Scientist: A leucine sits near the end of a helix on our target, an ArsR family transcriptional regulator, and a nanobody is modelled around it.
The target sequence is: MNDYKNQILEILKNSEQPMDVEKIREAAGIGNWNTALKHLLELKLQGIIEGQKTTKSWVFWIKKEASER
The starting nanobody is: QVQLQESGGGLVQAGGSLRLSCAASGNISRVLIMGWYRQAPGKEREFVASIDSDGITKYADSVKGRFTISRDNAKNTVYLQMNSLKPEDTAVYYCAVVAEGYDSDEPYQDYWGQGTQVTVSS

Here is the predicted structure of the unmutated complex.
């Protein structure tokens, strides 16, 4: 798992709300939106985080209690 | 456009084995990670296994030691070898991939198969 994936996990662990890709990108210091999405979708497919596609983007979160999907 | 074709599901006795396959085809420039999910009647869909482009695997605790994921990068195909099957493994199994198309403006996307039924009888 690379540095960005670890940073993303820390950011999501500390968030009380689902976060969109751009906010995650900025917080993790990732320069490219599609690079952030790449890591997020890898983490989602691995079952580590949850995510939901929106009209133009995605929101992601880590289960803390029973979460909505 | 990317298409996923699943195969290998069916009915099997407890203790038996099945091998699922899923081939990704279409406008694909890069397949990053491939995996399997399953959904049993009345339950939420759950992660089963994944394999990334470096071959690093991850498994749900409920299948560790019984299921083995593998991939053939030349064919963009992922496999799930399921051994020592239990009635609790009965579910629709979904193939999933994260991939990039040939069109340079397309972001990474996840793609999902239609699912294949696995039924394990006691």
């Amino acid at each position: 798992m690379n540095d960005y994936k670890n940073q993303i996990l820390e950011i999501l662990k500390n968030s009380e709300q689902p976060m969109d890709v751009e906010k995650i990108r900025e917080a993790a210091g990732i320069g490219n939106w599609n690079t952030a999405l790449k890591h997020l979708l890898e983490l989602k497919l691995q079952g580590i985080i949850e995510g939901q596609k929106t009209t133009k983007s995605w929101v992601f979160w880590i289960k803390k209690e029973a979460s909505e999907r | 456009q990317v298409q996923l074709q699943e195969s290998g599901g069916g009915l099997v006795q407890a203790g038996g084995s099945l091998r699922l396959s899923c081939a990704a085809s279409g406008n694909i420039s890069r397949v990053l990670i491939m995996g399997w999910y399953r959904q049993a009647p009345g339950k939420e869909r759950e992660f089963v296994a994944s394999i990334d482009s470096d071959g690093i695997t991850k498994y749900a605790d409920s299948v560790k030691g019984r299921f083995t994921i593998s991939r053939d990068n030349a064919k963009n195909t992922v496999y799930l070898q399921m051994n020592s099957l239990k009635p609790e493994d009965t579910a629709v199994y979904y193939c999933a991939v994260v991939a990039e198309g040939y069109d340079s403006d397309e972001p990474y996307q996840d793609y999902w198969g239609q699912g294949t039924q696995v039924t394990v009888s006691s």
How do they meet?

Colleague: Structures and outcomes here all come from computation, and no affinity is measured. Numbering is sequential along each chain, with no antibody scheme. That leucine is the target's L45, surrounded by the binder's I33, Y37, A96 and V98. The binder's F47, S50 and K58 lie against the target's Q46, while Y108 and D110 in CDR3 reach the target's N34 and K44, respectively.

Scientist: What does S50→H do in the binder's CDR2?

Colleague: Predicted binding is far weaker. The small serine rests against the target's Q46, and with histidine the model finds no reliable placement for the binder. The ring may need more room than is available. The starting design remains the current lead.

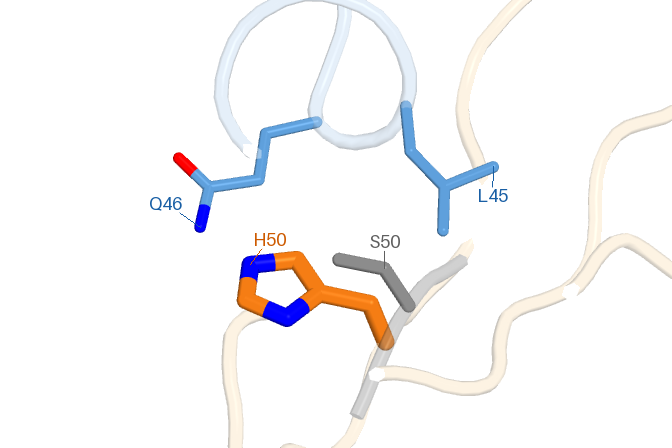
S50→H beside the target's L45 and Q46, with the old side chain gray, the new one orange and target residues blue. In every panel, a dashed line is a polar contact in that particular model; the description keeps to bonds found in a majority of the models.

Scientist: And L32→V with G35→F, both in CDR1?

Colleague: That variant comes out far behind in the prediction. The binder's L32 originally leans on the target's K38, and G35 only grazes the target's L45. Afterward the arrangement is too uncertain to read contacts from. A ring replacing glycine could crowd L45, but I can't separate the two swaps.

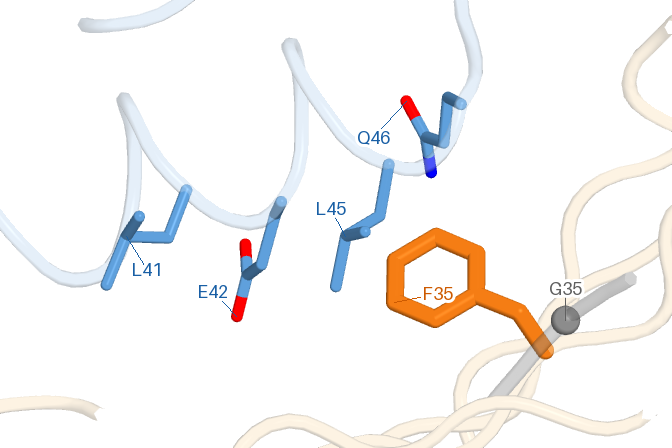
G35→F with the target's L41, E42, L45 and Q46.

Scientist: What about E106→Q in CDR3?

Colleague: Predicted binding is essentially unchanged. Glutamate and glutamine both just brush the target's N34, so the charge seems to contribute little here. The current lead keeps E106.

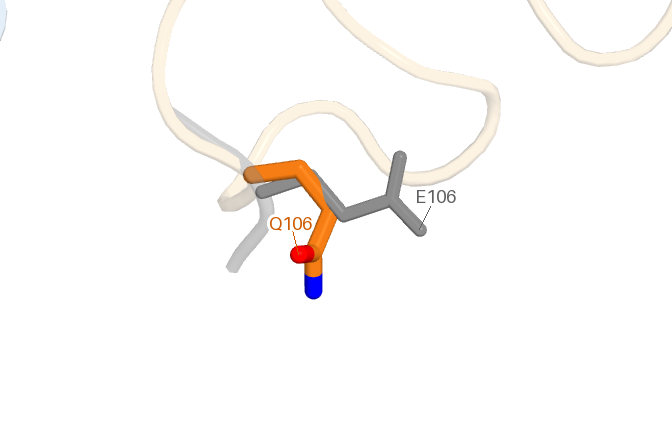
E106→Q, with no target residue close enough to be drawn.

Scientist: Suppose the binder gets S50→D and Y108→K together.

Colleague: The pair is expected to hurt badly. In the current lead, S50 touches the target's Q46, while Y108 lies along the target's N34 and K38 and hydrogen-bonds to N34 through its backbone. The variant has no dependable docking position, and this result alone can't apportion the blame.

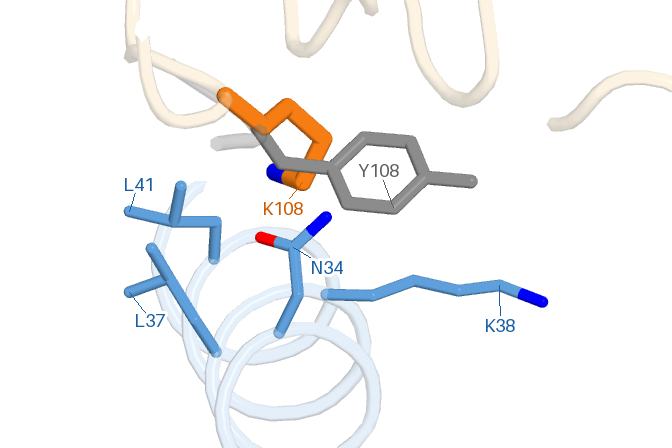
Y108→K, with the variant laid onto the earlier design's pose, beside the target's N34, L37, K38 and L41.

Scientist: How does Y108→K fare alone?

Colleague: It is predicted to weaken binding, though less severely. The lysine touches the target's L37 but gives up the tyrosine's contacts with N34 and K38, including the backbone hydrogen bond. A flexible, positive side chain is probably a poor substitute for a broad ring beside K38. The pair's larger loss suggests that S50→D adds harm of its own. Neither is kept.

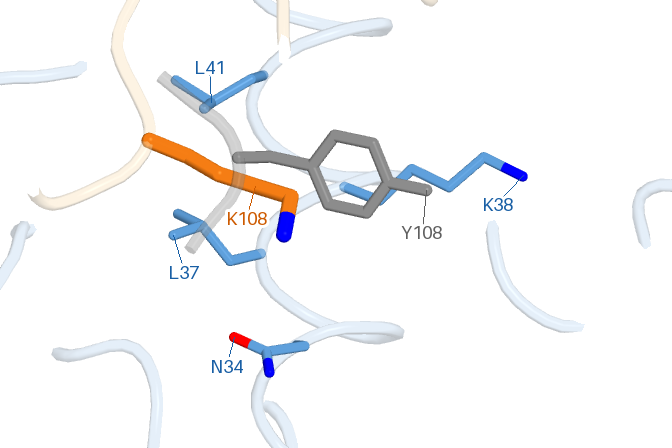
Y108→K beside the target's N34, L37, K38 and L41.

Scientist: What happens with K58→R in CDR2?

Colleague: The binder is more likely to bind, by the model. Arginine keeps the lysine's contacts with the target's Q46 and I48 and adds a hydrogen bond to the Q46 backbone. Its guanidinium group offers more hydrogen-bond donors, which plausibly suits an exposed carbonyl at a helix end. Elsewhere, the backbone of the binder's E106 gains a hydrogen bond to the target's N34. This variant becomes the current lead.

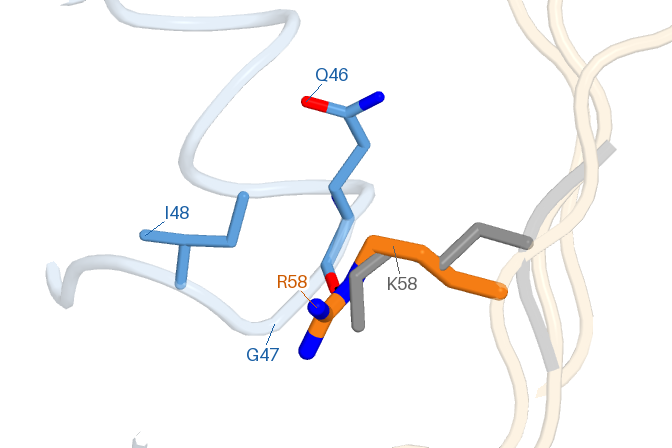
K58→R with the target's Q46, G47 and I48.

Scientist: From there, what about L32→G with G35→Y?

Colleague: Predicted binding falls sharply. In the current lead, the binder's L32 touches the target's K38 and E42, and G35 skims L45. With the swaps, the model cannot settle on a complex. Both variants with a ring at binder position 35 fare badly, which fits crowding, but both also alter position 32, so the cause stays open.

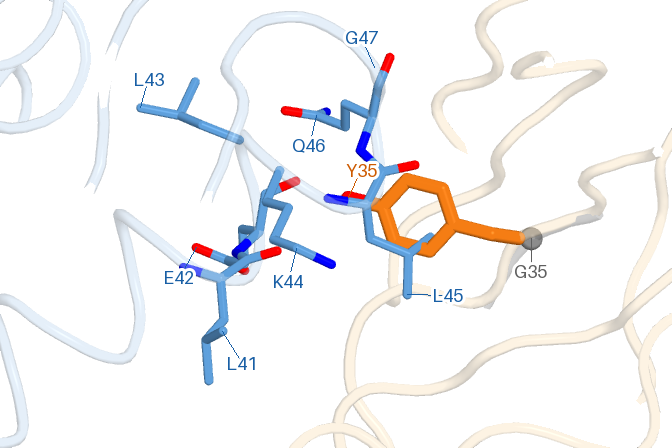
G35→Y, with the variant laid onto the earlier design's pose, beside the target's stretch from L41 to G47.

Scientist: And shortening the binder's glutamate, E106→D?

Colleague: That comes out behind in the prediction. E106 hydrogen-bonds to the target's N34, whereas aspartate makes no consistent contact with the target. Because the lost bond comes from the binder's backbone, I suspect aspartate changes the local loop shape. E106 stays.

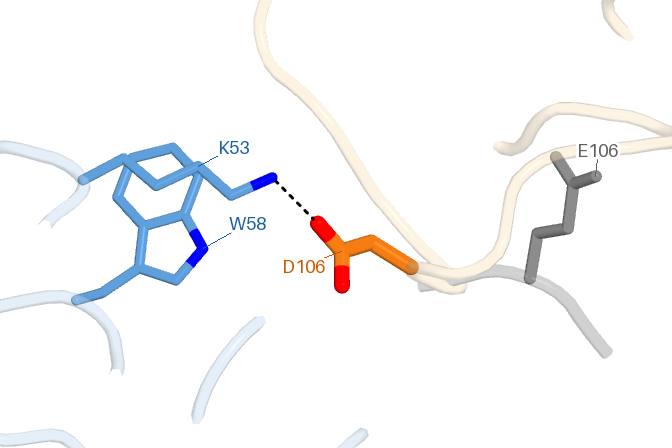
E106→D, with the old binder laid onto the new pose, near the target's K53 and W58.

Scientist: What does V97→F do in CDR3?

Colleague: It is expected to hurt. Either side chain only grazes the target's L45, and the changes appear farther along the loop. The binder's P107 gains contact with the target's N34, but E106 and Y108 lose their backbone hydrogen bonds to it, and D110 leaves the target's W58. The larger residue may displace CDR3, and it isn't kept.

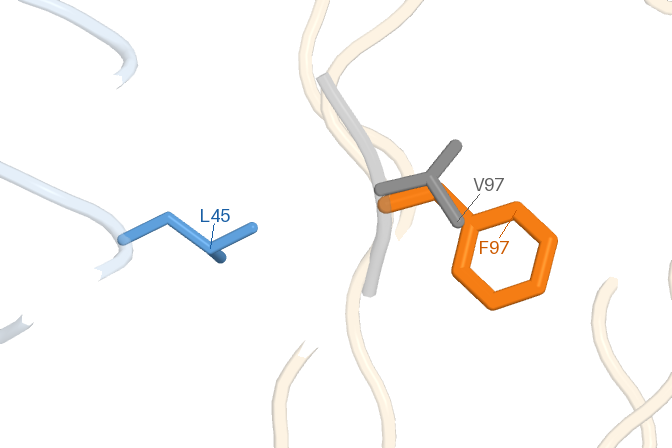
V97→F near the target's L45.

Scientist: And next door, A96→M?

Colleague: The binder is much less likely to bind, by the model. Alanine's methyl group sits directly against the target's L45, and methionine yields no trustworthy complex. Both are hydrophobic, so size is the likely problem: a longer side chain could occupy the space L45 needs. The alanine stays.

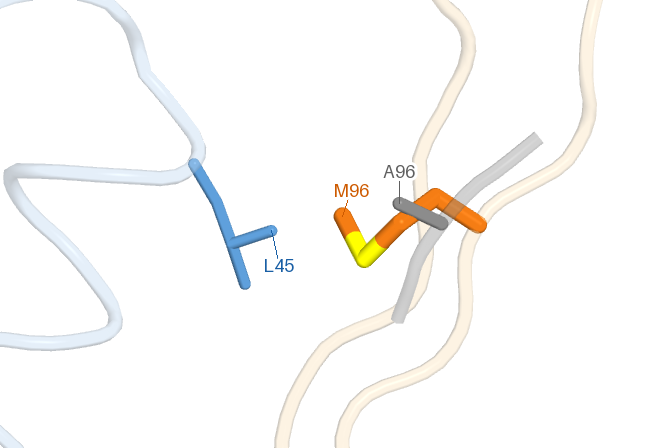
A96→M next to the target's L45.

Scientist: What about L32→Y by itself?

Colleague: Predicted binding is much weaker. Tyrosine retains the leucine's contact with the target's K38 but loses E42. The binder's E106 gains a salt bridge to the target's K53, yet the backbone bonds from E106 and Y108 to N34 disappear, as does the contact between the binder's P107 and the target's W33. The bulky ring seems to shift how CDR3 meets the target, so the current lead stands.

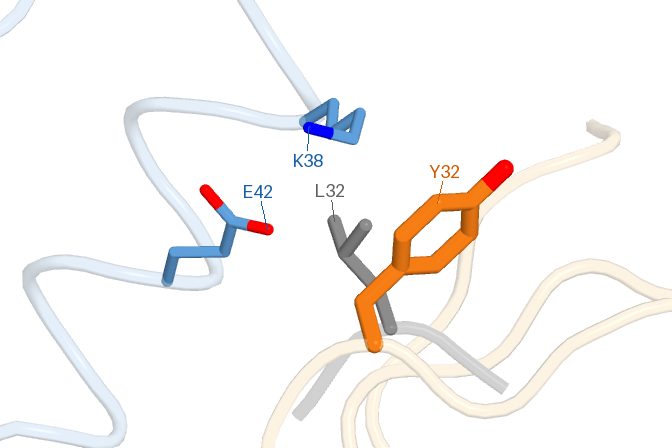
L32→Y with the target's K38 and E42.

Scientist: And L32→T?

Colleague: That swap is predicted to strengthen binding. Threonine still touches the target's K38, and it hydrogen-bonds to E42, which leucine merely rests against. A compact side chain with a hydroxyl plausibly suits this charged patch better than a purely hydrocarbon one. The current lead now carries T32 and R58.

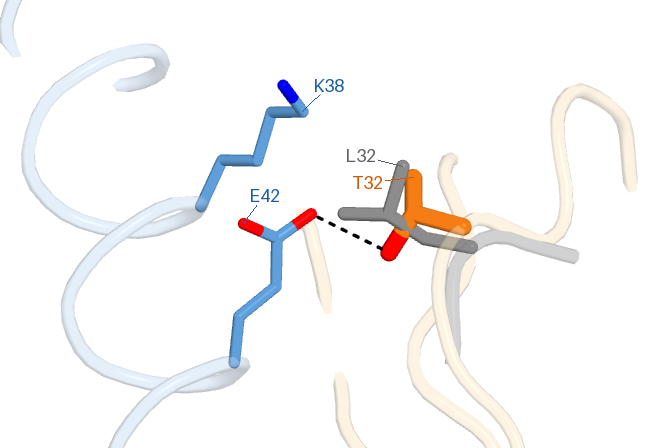
L32→T with the target's K38 and E42.

Scientist: What comes of P107→K in CDR3?

Colleague: The prediction comes out about level. Lysine lies against the target's W33, as proline does, presumably using its hydrocarbon stretch to cover the ring. The swap isn't adopted on this result.

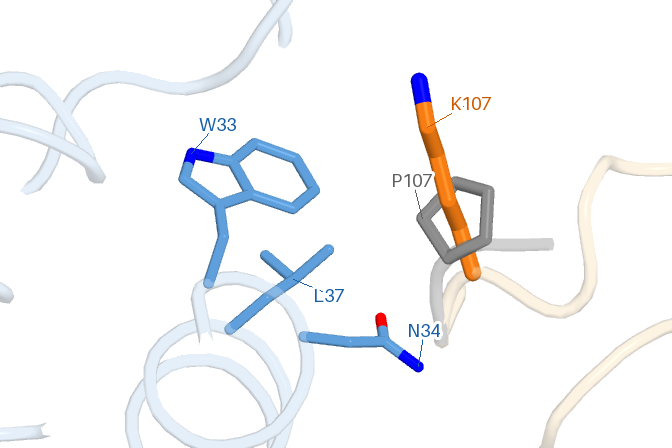
P107→K near the target's W33, N34 and L37.

Scientist: And P107→K combined with D110→L?

Colleague: This variant comes out ahead in the prediction. Binder position 107 still touches the target's W33. At 110, aspartate's salt bridge to the target's K44 gives way to leucine contacts with K44, L45 and W58. Since P107→K alone makes little difference, the leucine probably supplies the gain, although it isn't tested alone. Covering this largely hydrophobic patch may be worth more than the charge pair. Both swaps enter the current lead.

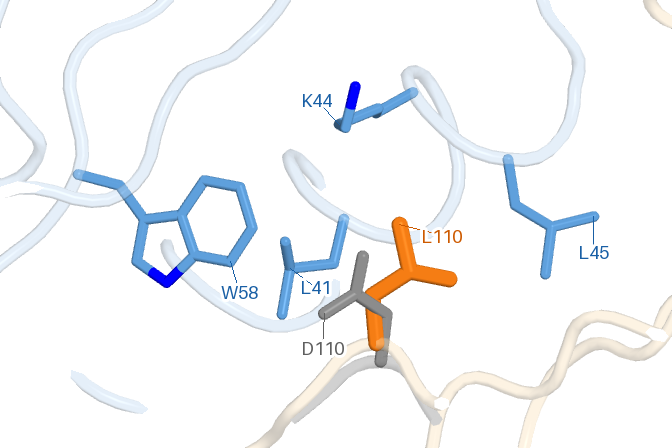
D110→L among the target's L41, K44, L45 and W58.

Scientist: What about E106→V with L110→F?

Colleague: Predicted binding stays about the same. Valine preserves the backbone hydrogen bond to the target's N34, so that bond doesn't require an acidic or long side chain. Phenylalanine keeps the leucine's contacts and also reaches the target's L41, while the binder's E44 gains a salt bridge to the target's K63. The contacts don't explain why these additions bring no net gain. Neither swap is carried forward.

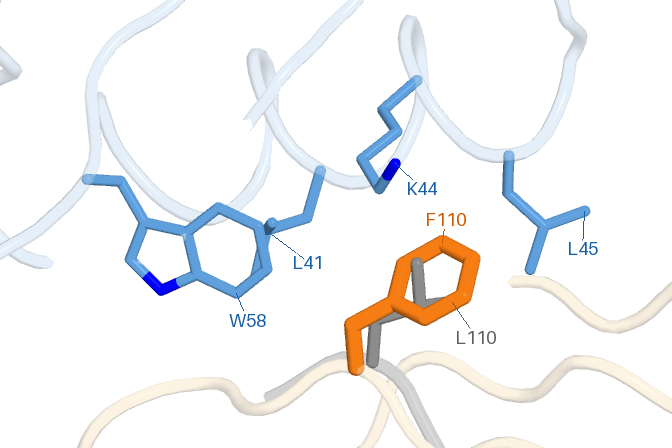
L110→F among the target's L41, K44, L45 and W58.

Scientist: And I33→V in CDR1?

Colleague: It is expected neither to help nor to hurt appreciably. Valine keeps the isoleucine's contacts with the target's E42 and L45 but no longer reaches Q46. The binder's V98 picks up E42, while its T32 loses K38 and its F47 loses L45. The interface seems to absorb this small trim, and the current lead keeps I33.

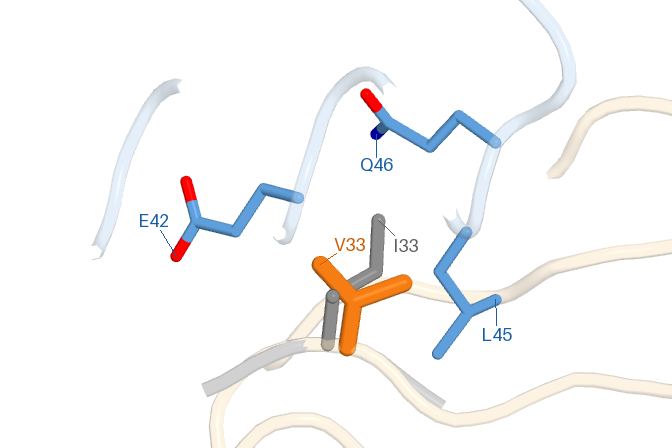
I33→V with the target's E42, L45 and Q46.

Scientist: Which design is best overall?

Colleague: The one carrying L32→T, K58→R, P107→K and D110→L. Its predicted binding is far stronger than the starting design's, and its modelled interface is confident.
Its sequence is: QVQLQESGGGLVQAGGSLRLSCAASGNISRVTIMGWYRQAPGKEREFVASIDSDGITRYADSVKGRFTISRDNAKNTVYLQMNSLKPEDTAVYYCAVVAEGYDSDEKYQLYWGQGTQVTVSS

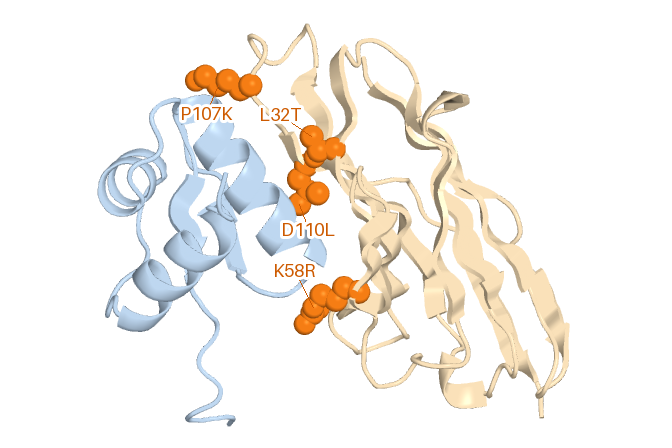
The whole final complex, with the target pale blue, the binder pale orange and side chains that differ from the start as orange spheres.

Scientist: So what does this target want from a binder?

Colleague: The predictions favor a close hydrophobic fit around the target's L45. The binder supplies it with a small A96, aliphatic residues at 33 and 98, and the framework rings of Y37 and F47, with Y37 also hydrogen-bonding to the backbone of the target's K44 and L45. A hydrophobic side chain at binder position 110 extends that surface to the target's W58.

Around this core, they favor threonine at binder position 32 for the target's E42, arginine at 58 for the target's Q46 backbone, and serine at 50. CDR3 does best with Y108 beside the target's K38 and with the backbone at 106 and 108 bonded to the target's N34. Position 107 accepts proline or lysine against the target's W33.

On the binder, the predictions argue against added bulk at 32, 50, 96 and 97, aspartate at 106 and lysine at 108. Aspartate at 50 and aromatic rings at 35 also look risky, though those appear only alongside other swaps.